Scientist: A helix glycine, with no side chain to offer, sits in the site on our target, a helix-turn-helix family protein from Pseudomonadota, possibly just one domain of it.

The target is: MLIKQFGLAVRQLREGRGWSQERLAEAADLNRSFIGEIERGVATPSLLTIEKLAGALGIGLAGLMERCELALAE

The starting nanobody is: EVQLVESGGGLVQPGGSLRLSCAASGGTIGNSNMGWFRQAPGKEREFVAAIYPRLRFTAYADSVKGRFTISADNSKNTAYLQMNSLKPEDTAVYYCAKILPGSRYDWGQGTLVTVSS

Backbone model:
Amino acid sequence: MLIKQFGLAVRQLREGRGWSQERLAEAADLNRSFIGEIERGVATPSLLTIEKLAGALGIGLAGLMERCELALAE
Amino acid sequence: EVQLVESGGGLVQPGGSLRLSCAASGGTIGNSNMGWFRQAPGKEREFVAAIYPRLRFTAYADSVKGRFTISADNSKNTAYLQMNSLKPEDTAVYYCAKILPGSRYDWGQGTLVTVSS
């Protein structure tokens, strides 16, 4: 549940920037295929991975987690 | 498919302000994610701002943060970009977009903003 909603939040934030998964991977210094797995909710990101994503998306670590919780409240 | 029409562009001096509007027809913007992008001559279209109503979040490009504000008014079916402290570097055609699942976008036709002395 949480992992799927986290992936949804990441995807929405990326798409709002007009970014491809490749562009997000470059900005976050992560593997592109791993971004795909995260967005689909099939990978469990580490805290370090979450921090890298938050930085790339221009949002703080706490801010990203707050957005993830709002996606769950759907 | 929703039709998006931008307006409010024009010529303005450095330091000035403009408010862009993005009126939707043929559908509602509702809780859709909306974005503003811009394209300067000889450059690729770049991200400016996005609003994510369900995430209660707005995002901005570093170059406009603190100067631009994105908003939406569902009662008028319109998204806005308030642009303050404009610089010559902000000169571009500005496009609004409705952001669709699967990295798809409904684009407006664009409105020209020129910031010059």

How do they meet?

Colleague: All structures and outcomes here are computed, with each mutation judged by a model's rating of the interface rather than by measurement. Numbering runs sequentially along each chain. That glycine, Gly16, lies against the binder's Phe47, Ala50, Tyr52 and Ile99. CDR2 also covers the target's Leu13 and Arg67, while CDR3 hydrogen-bonds to Glu15. Mutations are always in the binder, and each step is compared with the incumbent, the best design so far.

Scientist: What does p.Tyr52Phe + p.Arg56Gly do in CDR2?

Colleague: It scores below the start. Phe52 still touches the target's Gln12, Leu13 and Gly16, but lacks the hydroxyl that bonded to the Leu13 backbone. Gly56 gives up Arg56's contact with Leu70, and the binder's Arg54 loses its salt bridge to Glu74. This step can't apportion the blame.

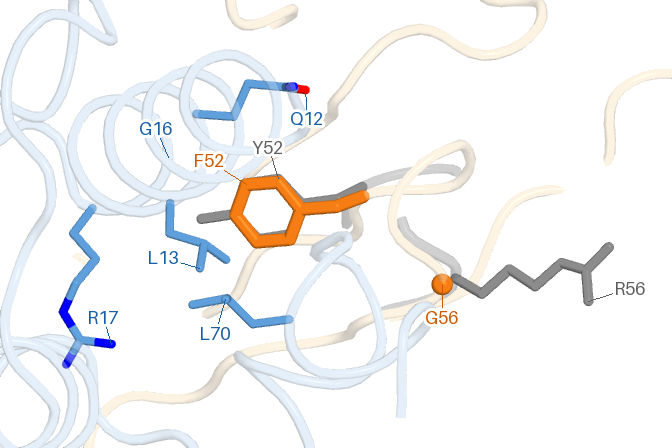
p.Tyr52Phe + p.Arg56Gly near Leu13 and Leu70, with old side chains gray, new ones orange and target residues blue. In every panel, a dashed line is a polar contact in that particular model; the text counts only contacts that most of the models share.

Scientist: And p.Ala50Gly + p.Ser103His, in CDR2 and CDR3?

Colleague: That is far less likely to bind, by the model, which can't place the binder reliably. Ala50's methyl group touched the target's Gly16, and Ser103 bonded to Arg14 and Glu15. Either change could be responsible.

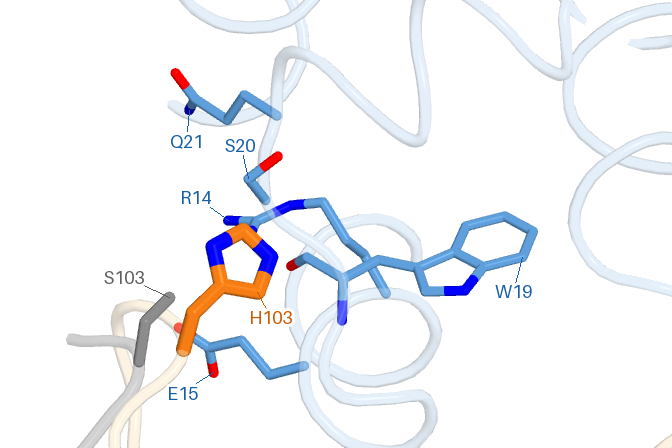
p.Ser103His, overlaid on the earlier pose, near the target's Arg14 and Glu15.

Scientist: What about p.Gly102His + p.Tyr105Glu in CDR3?

Colleague: It scores far below the start, with no dependable pose. Both original residues hydrogen-bonded to the target's Glu15. Added bulk at 102 or a negative charge near that glutamate might disturb the loop.

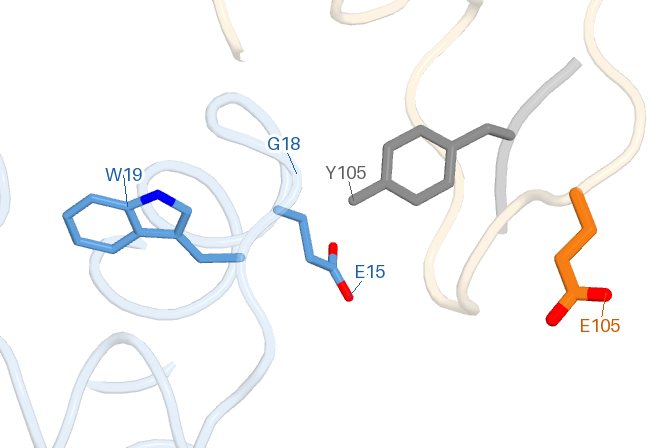
p.Tyr105Glu, overlaid on the earlier pose, near the target's Glu15 and Gly18.

Scientist: How does p.Tyr52Phe + p.Ser103Asn fare?

Colleague: It is predicted to bind better and becomes the incumbent. Asn103 keeps a hydrogen bond to the target's Arg14 and its own backbone bond to Glu15, and trades serine's side-chain bond to Glu15 for one to the Trp19 backbone. Phe52 keeps the ring contacts. The amide's longer reach may explain the gain, but neither mutation is tested alone.

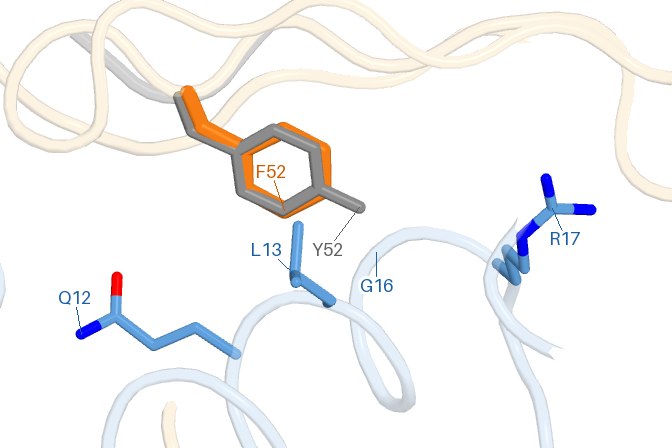
p.Tyr52Phe beside the target's Gln12, Leu13 and Gly16.

Scientist: Next, p.Tyr105Gln in CDR3?

Colleague: Expect it to hurt a great deal. Tyr105 bonded to the target's Glu15 backbone and rested against Gly18, whereas glutamine only grazes them. The binder's Asn33 also loses its bond to Gln12. The rigid ring probably holds the hydroxyl where a flexible amide can't substitute.

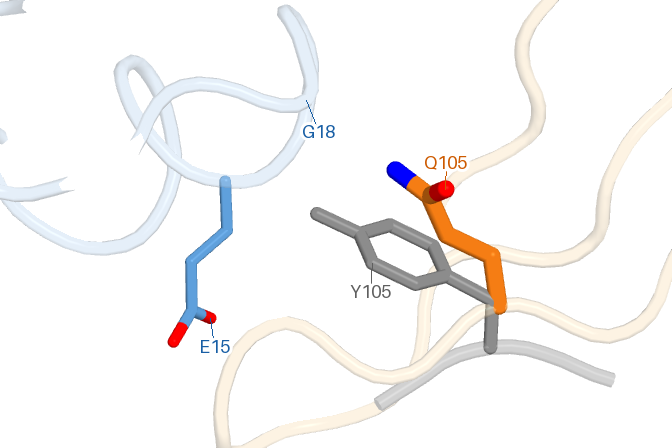
p.Tyr105Gln beside the target's Glu15 and Gly18.

Scientist: And p.Leu100Val, in the same loop?

Colleague: It scores about level, so Leu100 stays. Either side chain only brushes the target's Glu15, so shortening it presumably costs little.

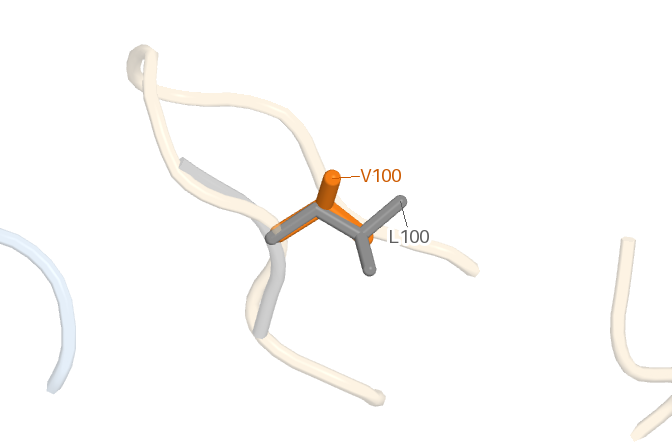
p.Leu100Val, with no target residue near enough to draw.

Scientist: What happens with p.Asn103Tyr + p.Tyr105Asp?

Colleague: Predicted binding is far worse, and the pose becomes uncertain. The pair replaces Asn103, which bonded to the target's Arg14 and Trp19, and puts a short acid where Tyr105 reached Glu15. Their effects can't be separated.

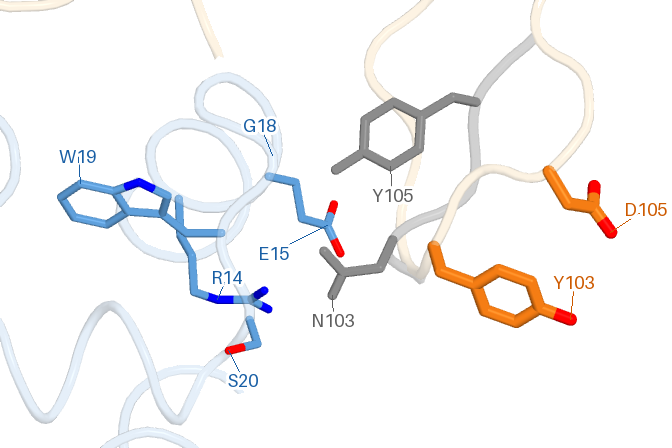
p.Asn103Tyr + p.Tyr105Asp, overlaid on the earlier pose, near the target's Arg14, Glu15 and Trp19.

Scientist: Back in CDR2, p.Leu55Glu?

Colleague: It scores far below the incumbent, without a trustworthy pose. Leu55 nestled among the target's Leu13, Arg67 and Ala71. Burying a charge in that largely nonpolar patch is probably costly, even beside an arginine.

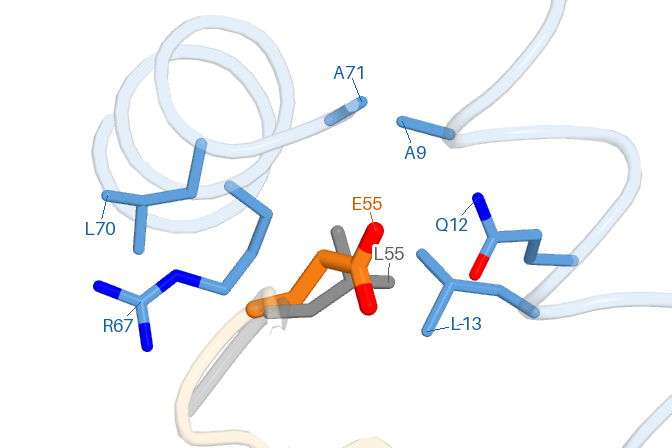
p.Leu55Glu, overlaid on the earlier pose, near the target's Leu13, Arg67 and Ala71.

Scientist: What does the model make of p.Ala50Leu?

Colleague: It rates it far less likely to bind. The binder shifts to another pose, where Leu50 meets the target's Leu61 instead of Gly16. I infer that leucine doesn't fit the narrow space over the glycine.

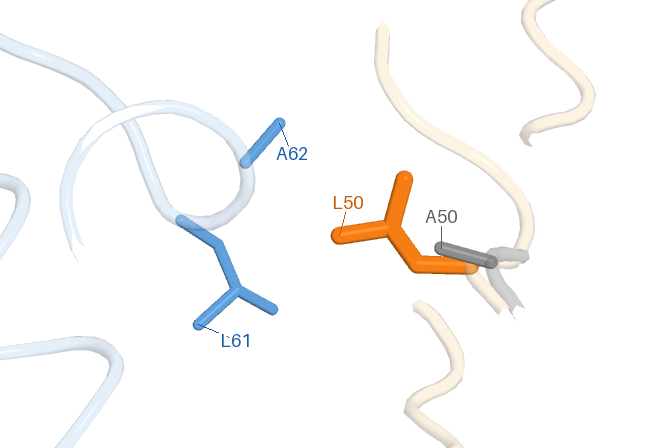
p.Ala50Leu, with the old binder overlaid on the new pose, near the target's Leu61 and Ala62.

Scientist: And p.Phe57Leu, also in CDR2?

Colleague: That is expected to hurt. Phe57 spanned the target's Leu13, Ile59 and Arg67, but leucine misses Ile59. The neighboring binder residue Leu55 also loses its packing against Arg67 and Ala71. A broad ring seems to fill this surface better.

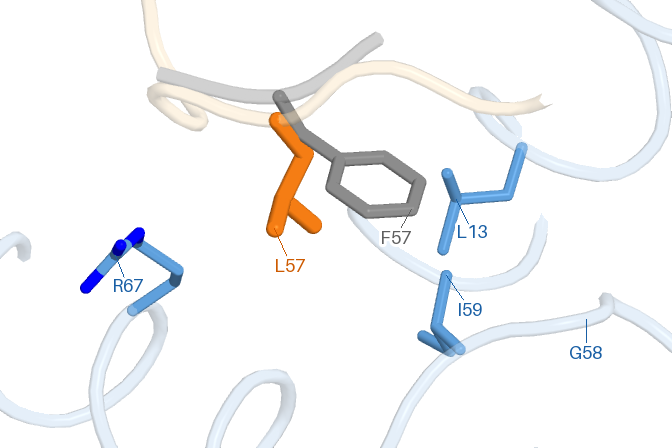
p.Phe57Leu beside the target's Leu13, Ile59 and Arg67.

Scientist: How about p.Arg56Gly by itself?

Colleague: It scores below the incumbent. Here Arg56 lies against the target's Leu70 and bonds through its backbone to Arg67. Glycine loses both, perhaps by loosening the loop as well as removing the side chain. It may therefore account for the first step's decline.

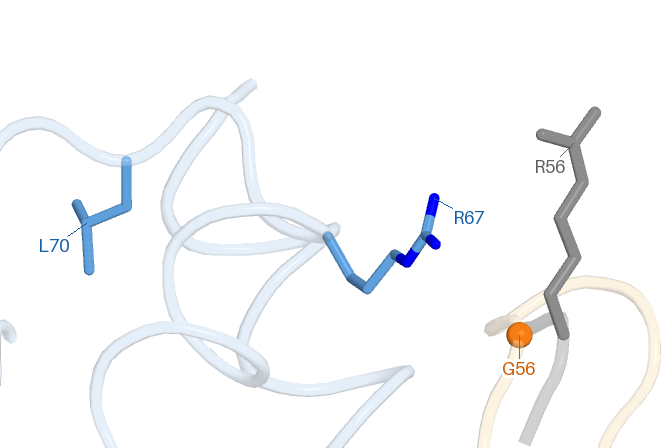
p.Arg56Gly beside the target's Arg67 and Leu70.

Scientist: What of p.Ala50His?

Colleague: It is predicted to bind far worse. His50 adds a hydrogen bond to the target's Gly16 backbone, but the binder's Asn33 loses its bond to Gln12, and Leu55 loses packing with Leu13 and Arg67. The larger side chain apparently props the surfaces apart.

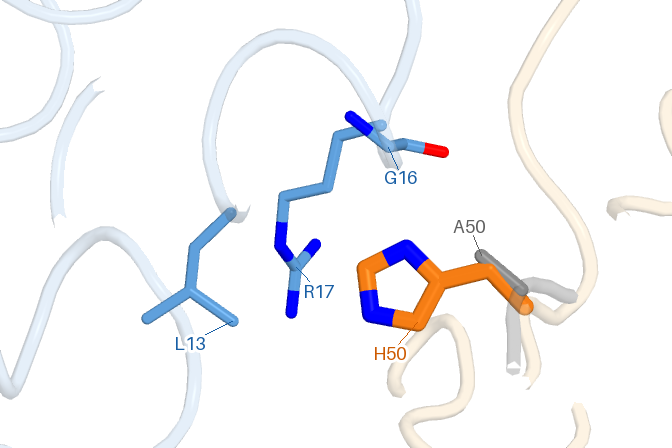
p.Ala50His beside the target's Leu13, Gly16 and Arg17.

Scientist: And p.Leu55Ser?

Colleague: The model finds it far less likely to bind and settles on no reliable pose. Serine is too short and polar to replace leucine against the target's Leu13 and Ala71. Together with the glutamate result, that suggests a need for nonpolar bulk.

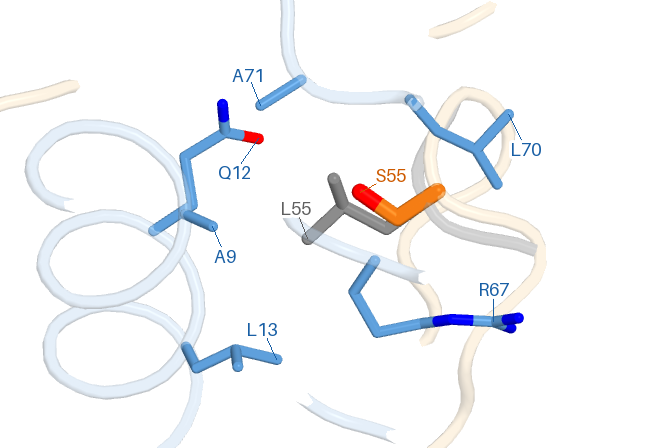
p.Leu55Ser, overlaid on the earlier pose, near the target's Leu13, Arg67 and Ala71.

Scientist: In CDR3, what does p.Ile99Thr do?

Colleague: It is expected neither to help nor to hurt, and Ile99 stays. Threonine still touches the target's Glu15, but it and the binder's Phe47 and Ala50 lose contact with Gly16. The contacts don't explain why that costs so little.

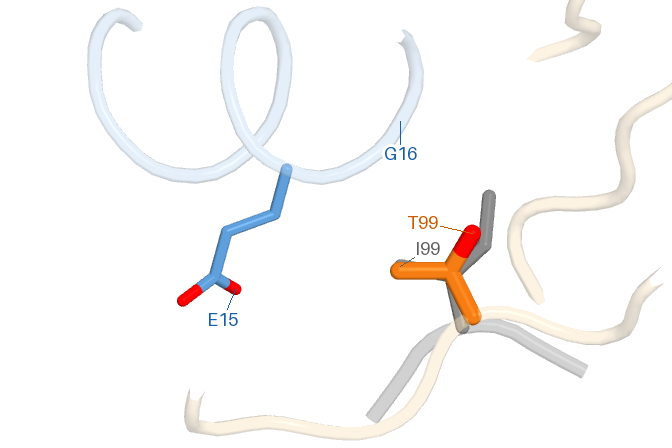
p.Ile99Thr beside the target's Glu15 and Gly16.

Scientist: Then p.Arg56Trp + p.Phe57Glu?

Colleague: The pair scores below the incumbent. Trp56 preserves arginine's contacts. Glu57 forms a salt bridge with the target's Arg67 but leaves Leu13, and the binder's Leu55 loses packing again. I suspect the missing ring at 57, though this step doesn't isolate it.

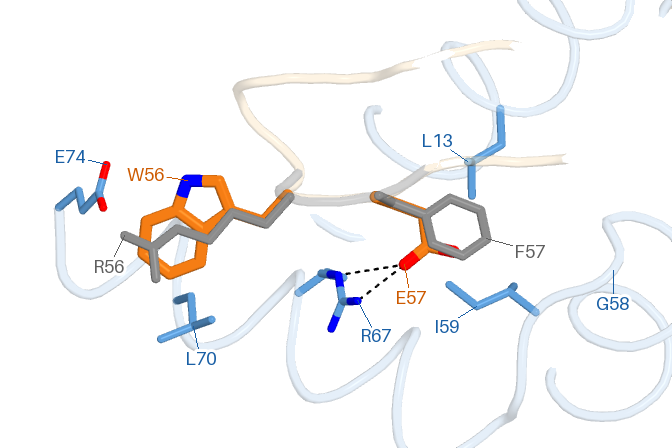
p.Arg56Trp + p.Phe57Glu near the target's Leu13, Ile59, Arg67 and Leu70.

Scientist: How does p.Phe57Tyr compare?

Colleague: It is expected to help, and the new incumbent carries it. Tyrosine retains the ring against the target's Leu13, Ile59 and Arg67. No new hydrogen bond appears, so the contacts leave the gain unexplained.

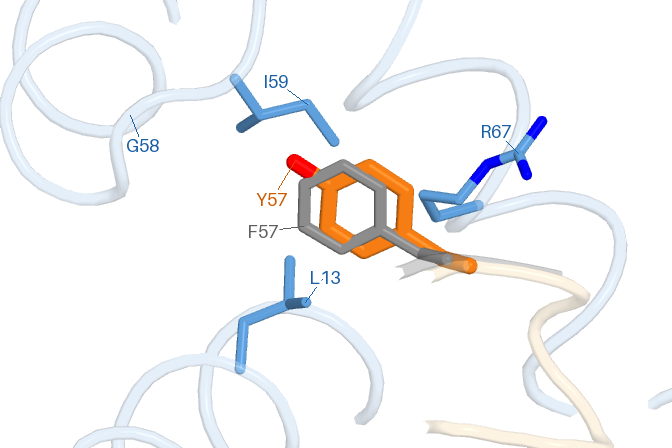
p.Phe57Tyr beside the target's Leu13, Ile59 and Arg67.

Scientist: And p.Arg54Ile, nearby in CDR2?

Colleague: It scores above the incumbent and replaces it. By now Arg54 bonds to the target's Ala73 backbone, whereas isoleucine rests against Leu72. Nonpolar contact may be worth more here than a flexible arginine's bond near the end of the target chain.

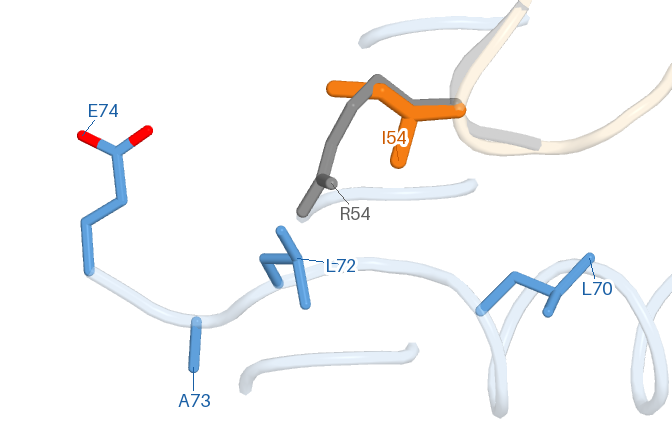
p.Arg54Ile beside the target's Leu72, Ala73 and Glu74.

Scientist: What about p.Asn103Ile?

Colleague: Its predicted binding is far worse. The backbone bond to the target's Glu15 survives, but a hydrocarbon side chain can't bond to Arg14 or Trp19. Considering all the variants at 103, a small polar residue seems to suit it best.

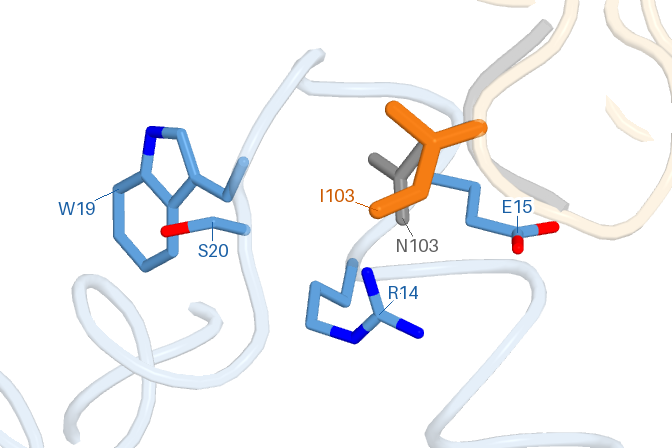
p.Asn103Ile beside the target's Arg14, Glu15 and Trp19.

Scientist: And p.Gly102Tyr?

Colleague: It scores far below the incumbent. The backbone still bonds to the target's Glu15, but across the interface the binder's Ile54 leaves Leu72, while Tyr57 gains a bond to the Gly58 backbone. Bulk may strain the loop or tilt the binder, though these contacts don't fully explain so large a drop.

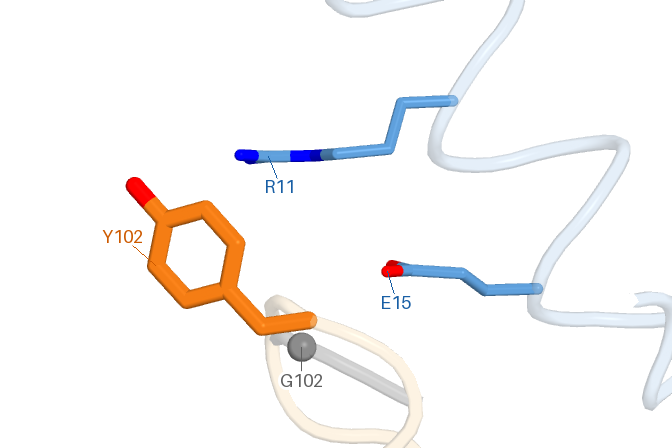
p.Gly102Tyr beside the target's Arg11 and Glu15.

Scientist: Which design comes out best overall?

Colleague: The one carrying p.Tyr52Phe + p.Arg54Ile + p.Phe57Tyr + p.Ser103Asn. It is predicted to bind far better than the start, with a confidently modelled interface.

Its sequence is: EVQLVESGGGLVQPGGSLRLSCAASGGTIGNSNMGWFRQAPGKEREFVAAIFPILRYTAYADSVKGRFTISADNSKNTAYLQMNSLKPEDTAVYYCAKILPGNRYDWGQGTLVTVSS

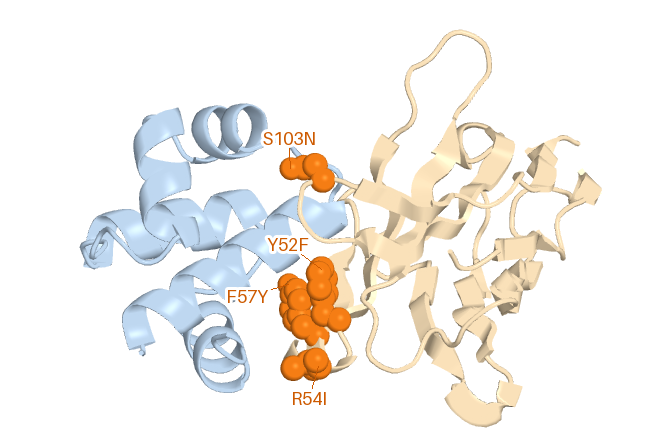
The final complex, with the target pale blue, the binder pale orange and side chains that differ from the start as orange spheres.

Scientist: So what does this target want from a binder?

Colleague: In CDR2, the predictions favor nonpolar cover for the target's Leu13 and its surroundings: a ring at binder position 52, leucine at 55 and an aromatic at 57, preferably tyrosine. They also favor isoleucine at 54 against Leu72, arginine over glycine at 56 beside Leu70, and a small alanine at 50 over Gly16.

In CDR3, they favor hydrogen bonds to the target's stretch from Arg14 to Trp19, made by Gly102, a small polar residue such as Asn103, and Tyr105. Positions 99 and 100 tolerate the smaller residues tried. The predictions argue against bulk at 50 or 102, a polar or charged residue at 55, a nonpolar one at 103, and giving up the ring at 57 or 105.